The site on large ribosomal subunit protein uL22 from Chlamydia trachomatis serovar L2 posed a problem of mixed chemistry. Its strands set hydrophobic side chains beside charged ones, and both ends of the chain lay nearby in loops. An antibody Fv had to cover the nonpolar surface while compensating polar groups for the water they lost.

Target sequence: MFKATARYIRVQPRKARLAAGLMRNRSVVEAQQQLSFSQMKAGRCLKKVLDSAIANAESNENIKRENLCVLEVRVDAGPMFKRMKSKSRGGRAPILKRTSHLTVIVGERGQ

Starting Fv: VH: QVQLVQSGAEVKKPGASVKVSCKAFGYNFLSGRIHWVRQAPGQGLEWVGWIAPKLDTTNYAQKFQGRVTMTRDTSISTAYMELSRLRSDDTAVYYCARFYSSKDPRAIWGQGTMVTVSS VL: DIQMTQSPSSVSASVGDRVTIACRASESIDSWLNWYQQRPGKAPQLLIYAASTLASGVPSRFSGSGSGTDFTLTINSLQPEDFATYYCQQYFSLTTTFGGGTKLEIK

Co-folded model of the target and the binder:
Amino acid sequence: MFKATARYIRVQPRKARLAAGLMRNRSVVEAQQQLSFSQMKAGRCLKKVLDSAIANAESNENIKRENLCVLEVRVDAGPMFKRMKSKSRGGRAPILKRTSHLTVIVGERGQ
Amino acid sequence: QVQLVQSGAEVKKPGASVKVSCKAFGYNFLSGRIHWVRQAPGQGLEWVGWIAPKLDTTNYAQKFQGRVTMTRDTSISTAYMELSRLRSDDTAVYYCARFYSSKDPRAIWGQGTMVTVSS
Amino acid sequence: DIQMTQSPSSVSASVGDRVTIACRASESIDSWLNWYQQRPGKAPQLLIYAASTLASGVPSRFSGSGSGTDFTLTINSLQPEDFATYYCQQYFSLTTTFGGGTKLEIK
Repeated sequence: MFKATARYIRVQPRKARLAAGLMRNRSVVEAQQQLSFSQMKAGRCLKKVLDSAIANAESNENIKRENLCVLEVRVDAGPMFKRMKSKSRGGRAPILKRTSHLTVIVGERGQ
Repeated sequence: QVQLVQSGAEVKKPGASVKVSCKAFGYNFLSGRIHWVRQAPGQGLEWVGWIAPKLDTTNYAQKFQGRVTMTRDTSISTAYMELSRLRSDDTAVYYCARFYSSKDPRAIWGQGTMVTVSS
Repeated sequence: DIQMTQSPSSVSASVGDRVTIACRASESIDSWLNWYQQRPGKAPQLLIYAASTLASGVPSRFSGSGSGTDFTLTINSLQPEDFATYYCQQYFSLTTTFGGGTKLEIK
């Protein structure tokens, strides 16, 4: 089994979980295709993590890509970045920038 | 030699829980998933789920979601399956198994653990 | 979940006969299918993996064929030890499933 993680990604966890749904229970080839057709930023981010997990499998165990499937996709909420922004009435309001931690696990079918 | 050795037979009352163990010998316990499959008397094979010991990830059959928990202890190369809120139709032989891999194309099954649920 | 349907549920045959057992998947599983033999009171034993590849030590009278949704197990020239229950299993998806089984009985 091979894992890749991207931490502190500037993508909302809800949007990342929607994109994660495109890859569950699929071969890595099918998952790459689904994420490539996605026009969401979260889809592009998950594809990079998936590609890293595939590369780990191919280089460390010499496992062919066609024998790999997505075992797990996990989206964890990361820290929120707080910023103060001036309002037109002279007040200040916080702006919350959400982040996500993206984890993809791949492995051989039947294993 | 590669083998999976399971804990002994258990008798439980309805509503109780059971935890079956599966100890691996002769191969890298972290290299693949451990599957759990049950067989009620006179019935076919029914997949319960798997655990991947290296990353501690699980996947359960929908029928058992919410009642089954699979864990492992990597220090003793042992996987566990716990089934809660037992009922009489949970009476079965429970097998642990390691299925096909490119490094070992043979399936490896434990001897089975009979779990009997009766009042 | 991918459903696996085996047919027939049982078959009676004589030593020397040829028997064919079918397995159908509810969606394409390519060639990611196993066949198992189970004798009474024993754990299942792998006969065939990847739809058509014989497992180590399995006699050549066993063969498997098919891809996609339709698969067959064929036993040429039945022997007395072949009277058992046979299961197909898909391992295409993470939620692997078994067929309902085919009991092969002596006539």

Binder residues are marked HC (heavy chain) or LC (light chain), and unmarked residues belong to the target. Numbering is sequential along each chain. All structures and changes in binding described here were predicted, not measured.

## Step 1: HC G32->Y

HC G32->Y, in CDR-H1, ranked lower than the start. The glycine had only grazed Q111, the target's last residue. The tyrosine variant could not be placed reliably, so its contacts offered no explanation.

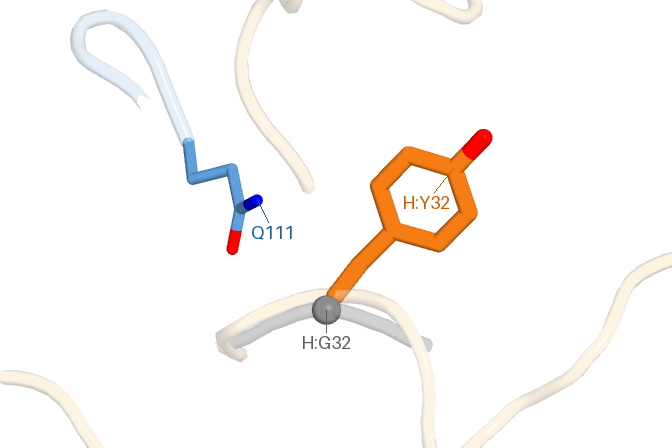
HC G32->Y near Q111, with the old residue in gray, the new in orange and the target in blue. Only one of the repeated predictions is pictured each time, with dashes for its possible hydrogen bonds; a bond that most other predictions lack is treated as absent in the text.

## Step 2: LC F92->Q

Predicted binding was weaker with LC F92->Q in CDR-L3. Phenylalanine had rested against R109 and hydrogen-bonded to it through its own backbone. The variant's pose was uncertain, but aromatic rings pair well with arginine, and losing the ring was a plausible cost.

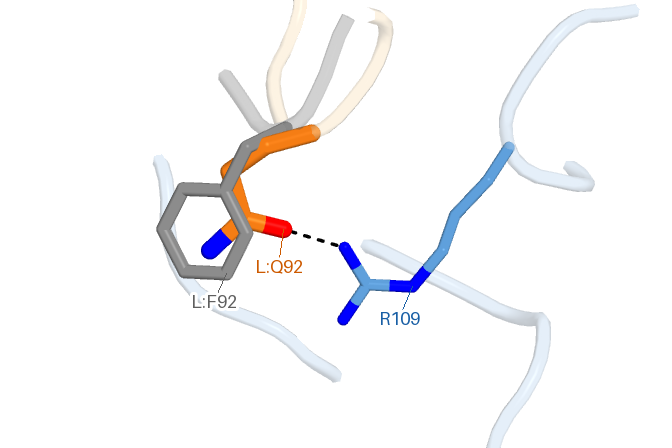
LC F92->Q beside target R109.

## Step 3: HC L55->Y

The CDR-H2 substitution HC L55->Y ranked higher and became the running best. Tyrosine, like leucine, lay against M1, K3 and I105. Nearby, HC W50 now met L71, HC K54 met M1, and HC T57 hydrogen-bonded to E72. The broad ring probably suited the nonpolar parts of this patch and helped its neighbors settle onto the target.

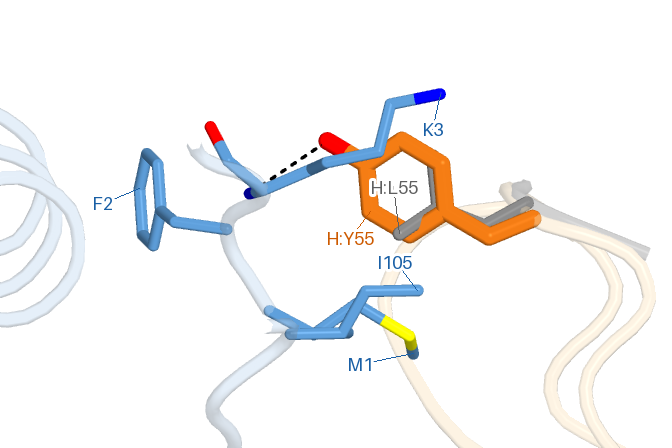
HC L55->Y with target M1, F2, K3 and I105.

## Step 4: LC Y91->T

LC Y91->T, in CDR-L3, was computed to be favorable and was carried forward. Tyrosine had touched R109 and G110. Threonine kept the G110 contact and added a hydrogen bond between their backbones, while LC W32 also reached G110. Glycine allows a close approach to its main chain, which the smaller side chain may have exploited.

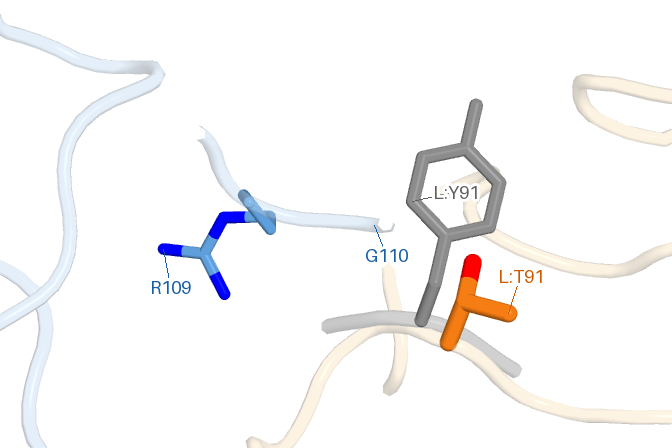
LC Y91->T with target R109 and G110.

## Step 5: HC Y100->L

HC Y100->L, in CDR-H3, ranked about level with the running best and was not kept. The ring's contact with G110 gave way to a main-chain hydrogen bond with Q111, apparently an even trade.

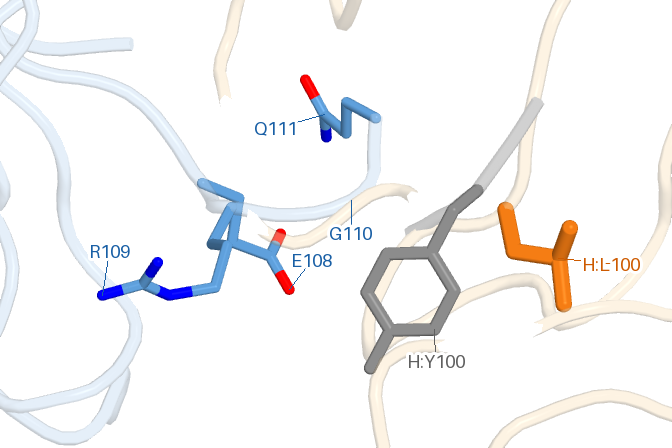
HC Y100->L beside target E108 through Q111.

## Step 6: HC H35->R

With HC H35->R in CDR-H1, predicted binding was far weaker. Histidine had nestled against Q111 and hydrogen-bonded to its backbone. Arginine bonded to the backbones of G110 and Q111 but lost the packing, and the salt bridge from HC K103 to E61 disappeared. The long, charged side chain probably fitted poorly despite finding polar partners.

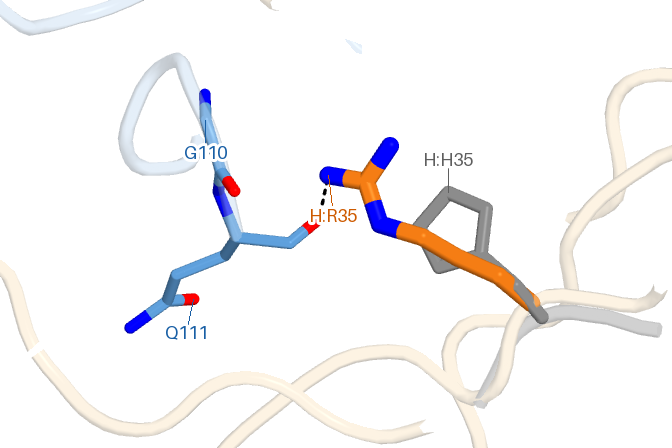
HC H35->R with target G110 and Q111.

## Step 7: LC W32->Y

LC W32->Y, in CDR-L1, was inferior by the score. Tryptophan had covered R109 and G110, whereas tyrosine kept R109, let go of G110 and hydrogen-bonded to N67. The new bond seemingly could not replace the wider face of the indole.

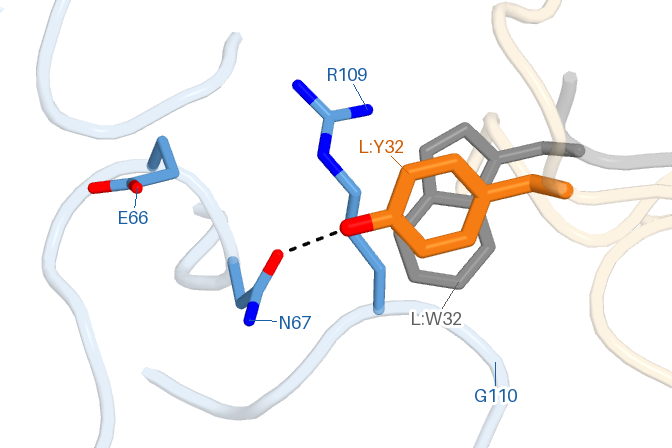
LC W32->Y with target E66, N67, R109 and G110.

## Step 8: HC H35->Y

HC H35->Y made the Fv less likely to bind, by the model. Tyrosine still touched Q111 but lacked histidine's hydrogen bond to its backbone. HC Y55 also lost contact with F2, LC W32 left G110, and the HC S102 backbone lost its bond to E108. Such scattered losses suggested that the larger ring disturbed the overall fit.

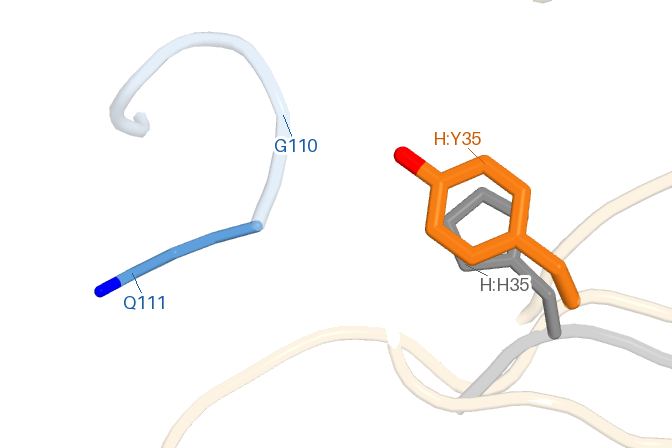
HC H35->Y beside target G110 and Q111.

## Step 9: LC W32->M

LC W32->M ranked far lower. Of tryptophan's partners, methionine retained R109 but not G110. Unlike tyrosine, it offered neither an aromatic face nor a bond to N67, which may explain the steeper fall.

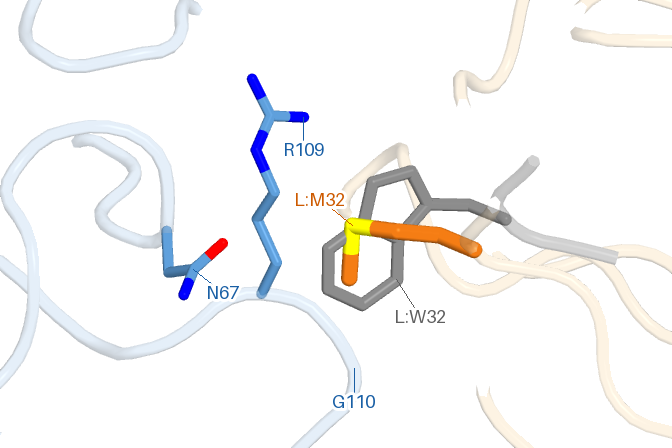
LC W32->M with target N67, R109 and G110.

## Step 10: HC G32->Y

HC G32->Y, now made alongside HC Y55 and LC T91, was superior by the score and joined the running best. Glycine had merely brushed M1 and Q111. Tyrosine lay against Q111, and the HC R33 backbone gained a hydrogen bond to that residue. Since the same substitution had ranked lower in step 1, the intervening changes presumably provided a pose in which the ring was useful.

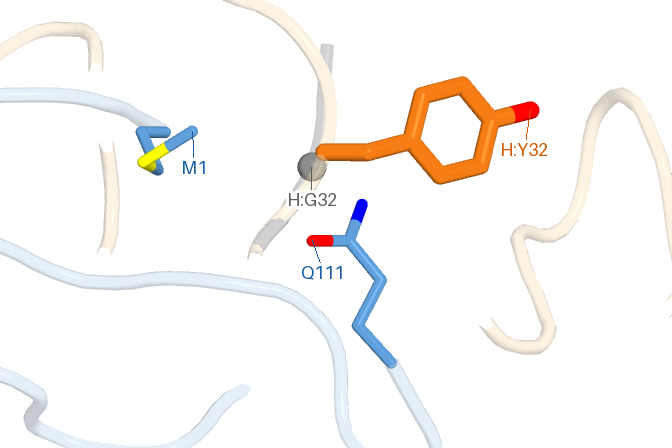
HC G32->Y with target M1 and Q111.

## Step 11: HC T57->Y

HC T57->Y, in CDR-H2, was computed to be unfavorable. Threonine had contacted L71 and E72 and hydrogen-bonded to the latter. Tyrosine lay against E72 and I105 and bonded to R74 instead, while HC K54 lost its bond to the M1 backbone. The ring may have been too bulky for this spot on the strand.

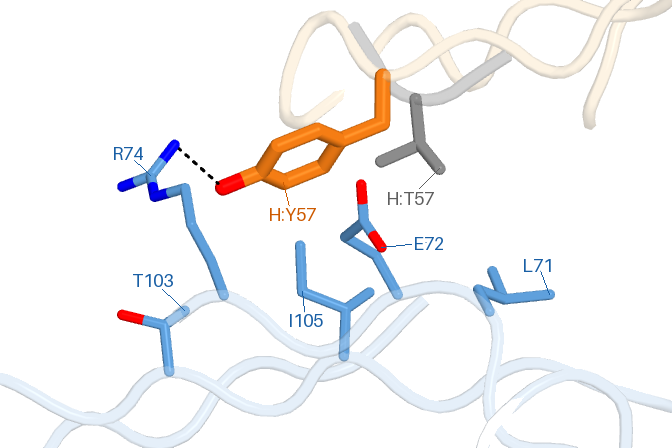
HC T57->Y with target L71, E72, R74 and I105.

## Step 12: HC A52->N

The CDR-H2 substitution HC A52->N was far inferior by the score. Asparagine preserved alanine's contact with M1 and hydrogen-bonded to E72, but the binder shifted. HC W50 reached E72, HC Y55 bonded to the M1 backbone, and the HC R33 backbone exchanged its earlier bond to Q111 for one to that residue's main chain. Meanwhile, HC R33 lost its bond to the E108 backbone, and HC H35 its bond to the Q111 backbone. The gains apparently could not offset this disruption at the target's tail.

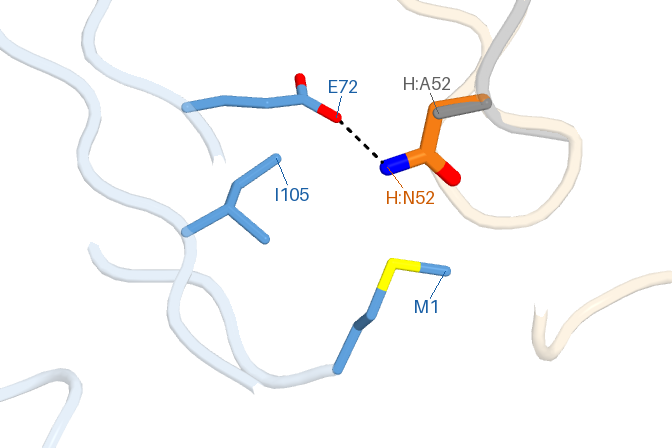
HC A52->N with target M1, E72 and I105, the old binder superimposed on the new pose.

## Step 13: HC T57->I

Predicted binding was essentially unchanged by HC T57->I, so threonine stayed. Isoleucine held L71 and E72 and added I105, perhaps making up for the missing hydrogen bond to E72. HC Y55 slipped off F2, and HC K54 lost its bond to M1, with no clear net cost.

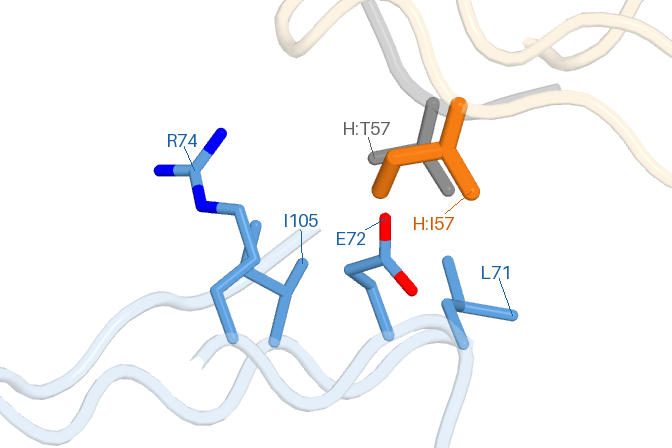
HC T57->I among target L71, E72, R74 and I105.

## Step 14: HC S31->T

HC S31->T, in CDR-H1, was computed to be roughly neutral and was not retained. Both residues hydrogen-bonded to Q111 through their own backbone, so an extra methyl group probably mattered little. The bond from HC K54 to M1 again dropped out.

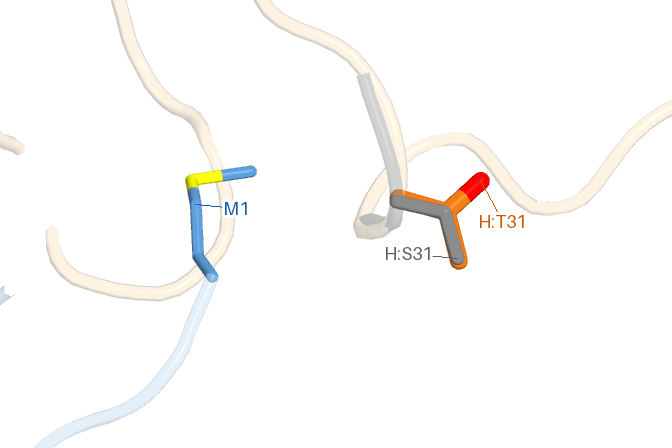
HC S31->T near target M1.

## Step 15: HC Y100->L

HC Y100->L, repeated with HC Y32 present, again ranked about level, and tyrosine stayed. Contact with G110 was once more exchanged for a main-chain bond with Q111, suggesting that this ring was replaceable.

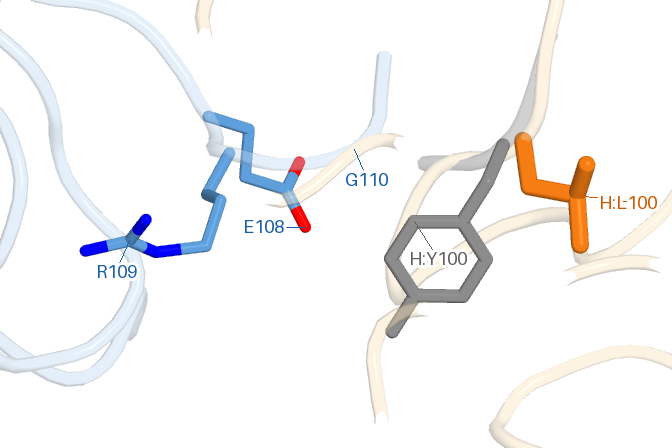
HC Y100->L with target E108, R109 and G110.

## Step 16: HC A52->L

HC A52->L left the Fv less likely to bind, by the model. Leucine touched M1 as alanine had, but HC K54 lost both its packing and its hydrogen bond there, and HC S31 lost its bond to Q111. Taken with the asparagine result, this suggested limited room, whatever the polarity.

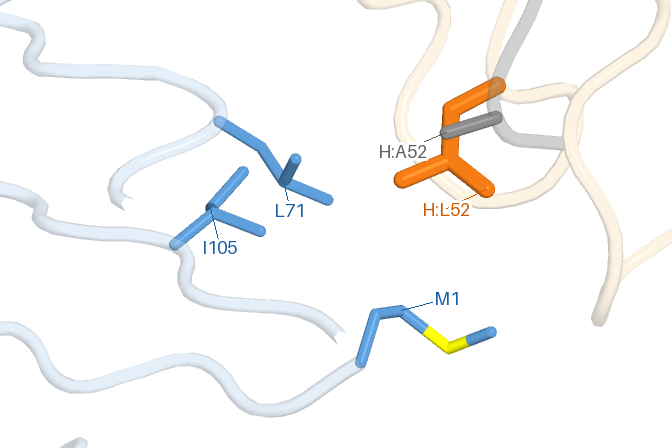
HC A52->L with target M1, L71 and I105.

## Step 17: HC F99->N

Predicted binding was weaker after HC F99->N in CDR-H3. Asparagine kept phenylalanine's contact with Q111 and bonded to the G110 backbone. HC K103 gained packing against E61, but HC Y100 left G110. The ring may have supported the loop in a way the small amide could not.

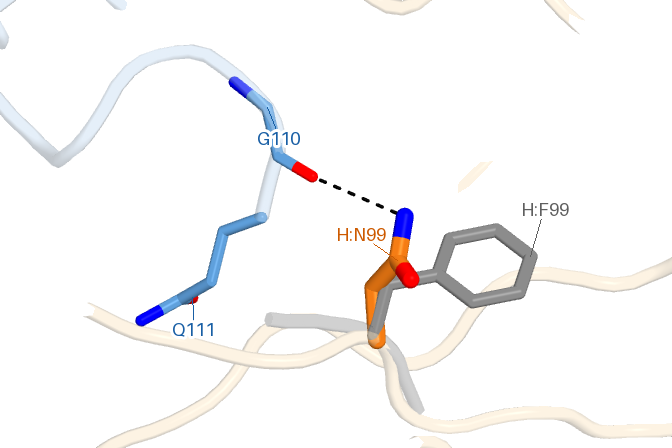
HC F99->N beside target G110 and Q111.

## The overall best

The top variant carried HC L55->Y, LC Y91->T and HC G32->Y, and ranked far higher than the start, with a confidently predicted interface.

Final Fv: VH: QVQLVQSGAEVKKPGASVKVSCKAFGYNFLSYRIHWVRQAPGQGLEWVGWIAPKYDTTNYAQKFQGRVTMTRDTSISTAYMELSRLRSDDTAVYYCARFYSSKDPRAIWGQGTMVTVSS VL: DIQMTQSPSSVSASVGDRVTIACRASESIDSWLNWYQQRPGKAPQLLIYAASTLASGVPSRFSGSGSGTDFTLTINSLQPEDFATYYCQQTFSLTTTFGGGTKLEIK

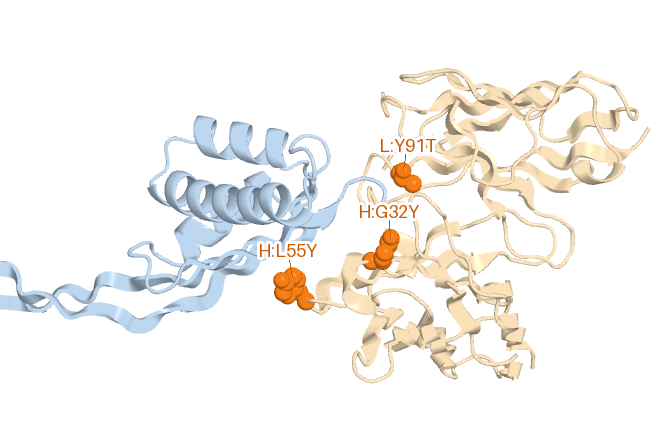
The final complex, with the target pale blue, the binder pale orange and side chains that differ from the start as orange spheres.

The predictions favored a close fit around the target's tail, E108 to Q111. HC R33, HC H35 and a small LC T91 hydrogen-bonded to its backbone, while aromatic rings at LC W32, LC F92, HC F99 and, in a suitable background, HC Y32 lined it. HC S102 bonded to E108, and HC K103 supplied a positive charge for E61.

Across the strands and N terminus, they favored an aromatic HC Y55, a small HC A52 and a beta-branched threonine or isoleucine at HC 57, with HC W50 and LC L94 covering L71. They argued against enlarging HC H35 or HC A52, putting tyrosine at HC 57, or shrinking the aromatics at LC 32, LC 92 and HC 99, even where the replacement offered a new hydrogen bond.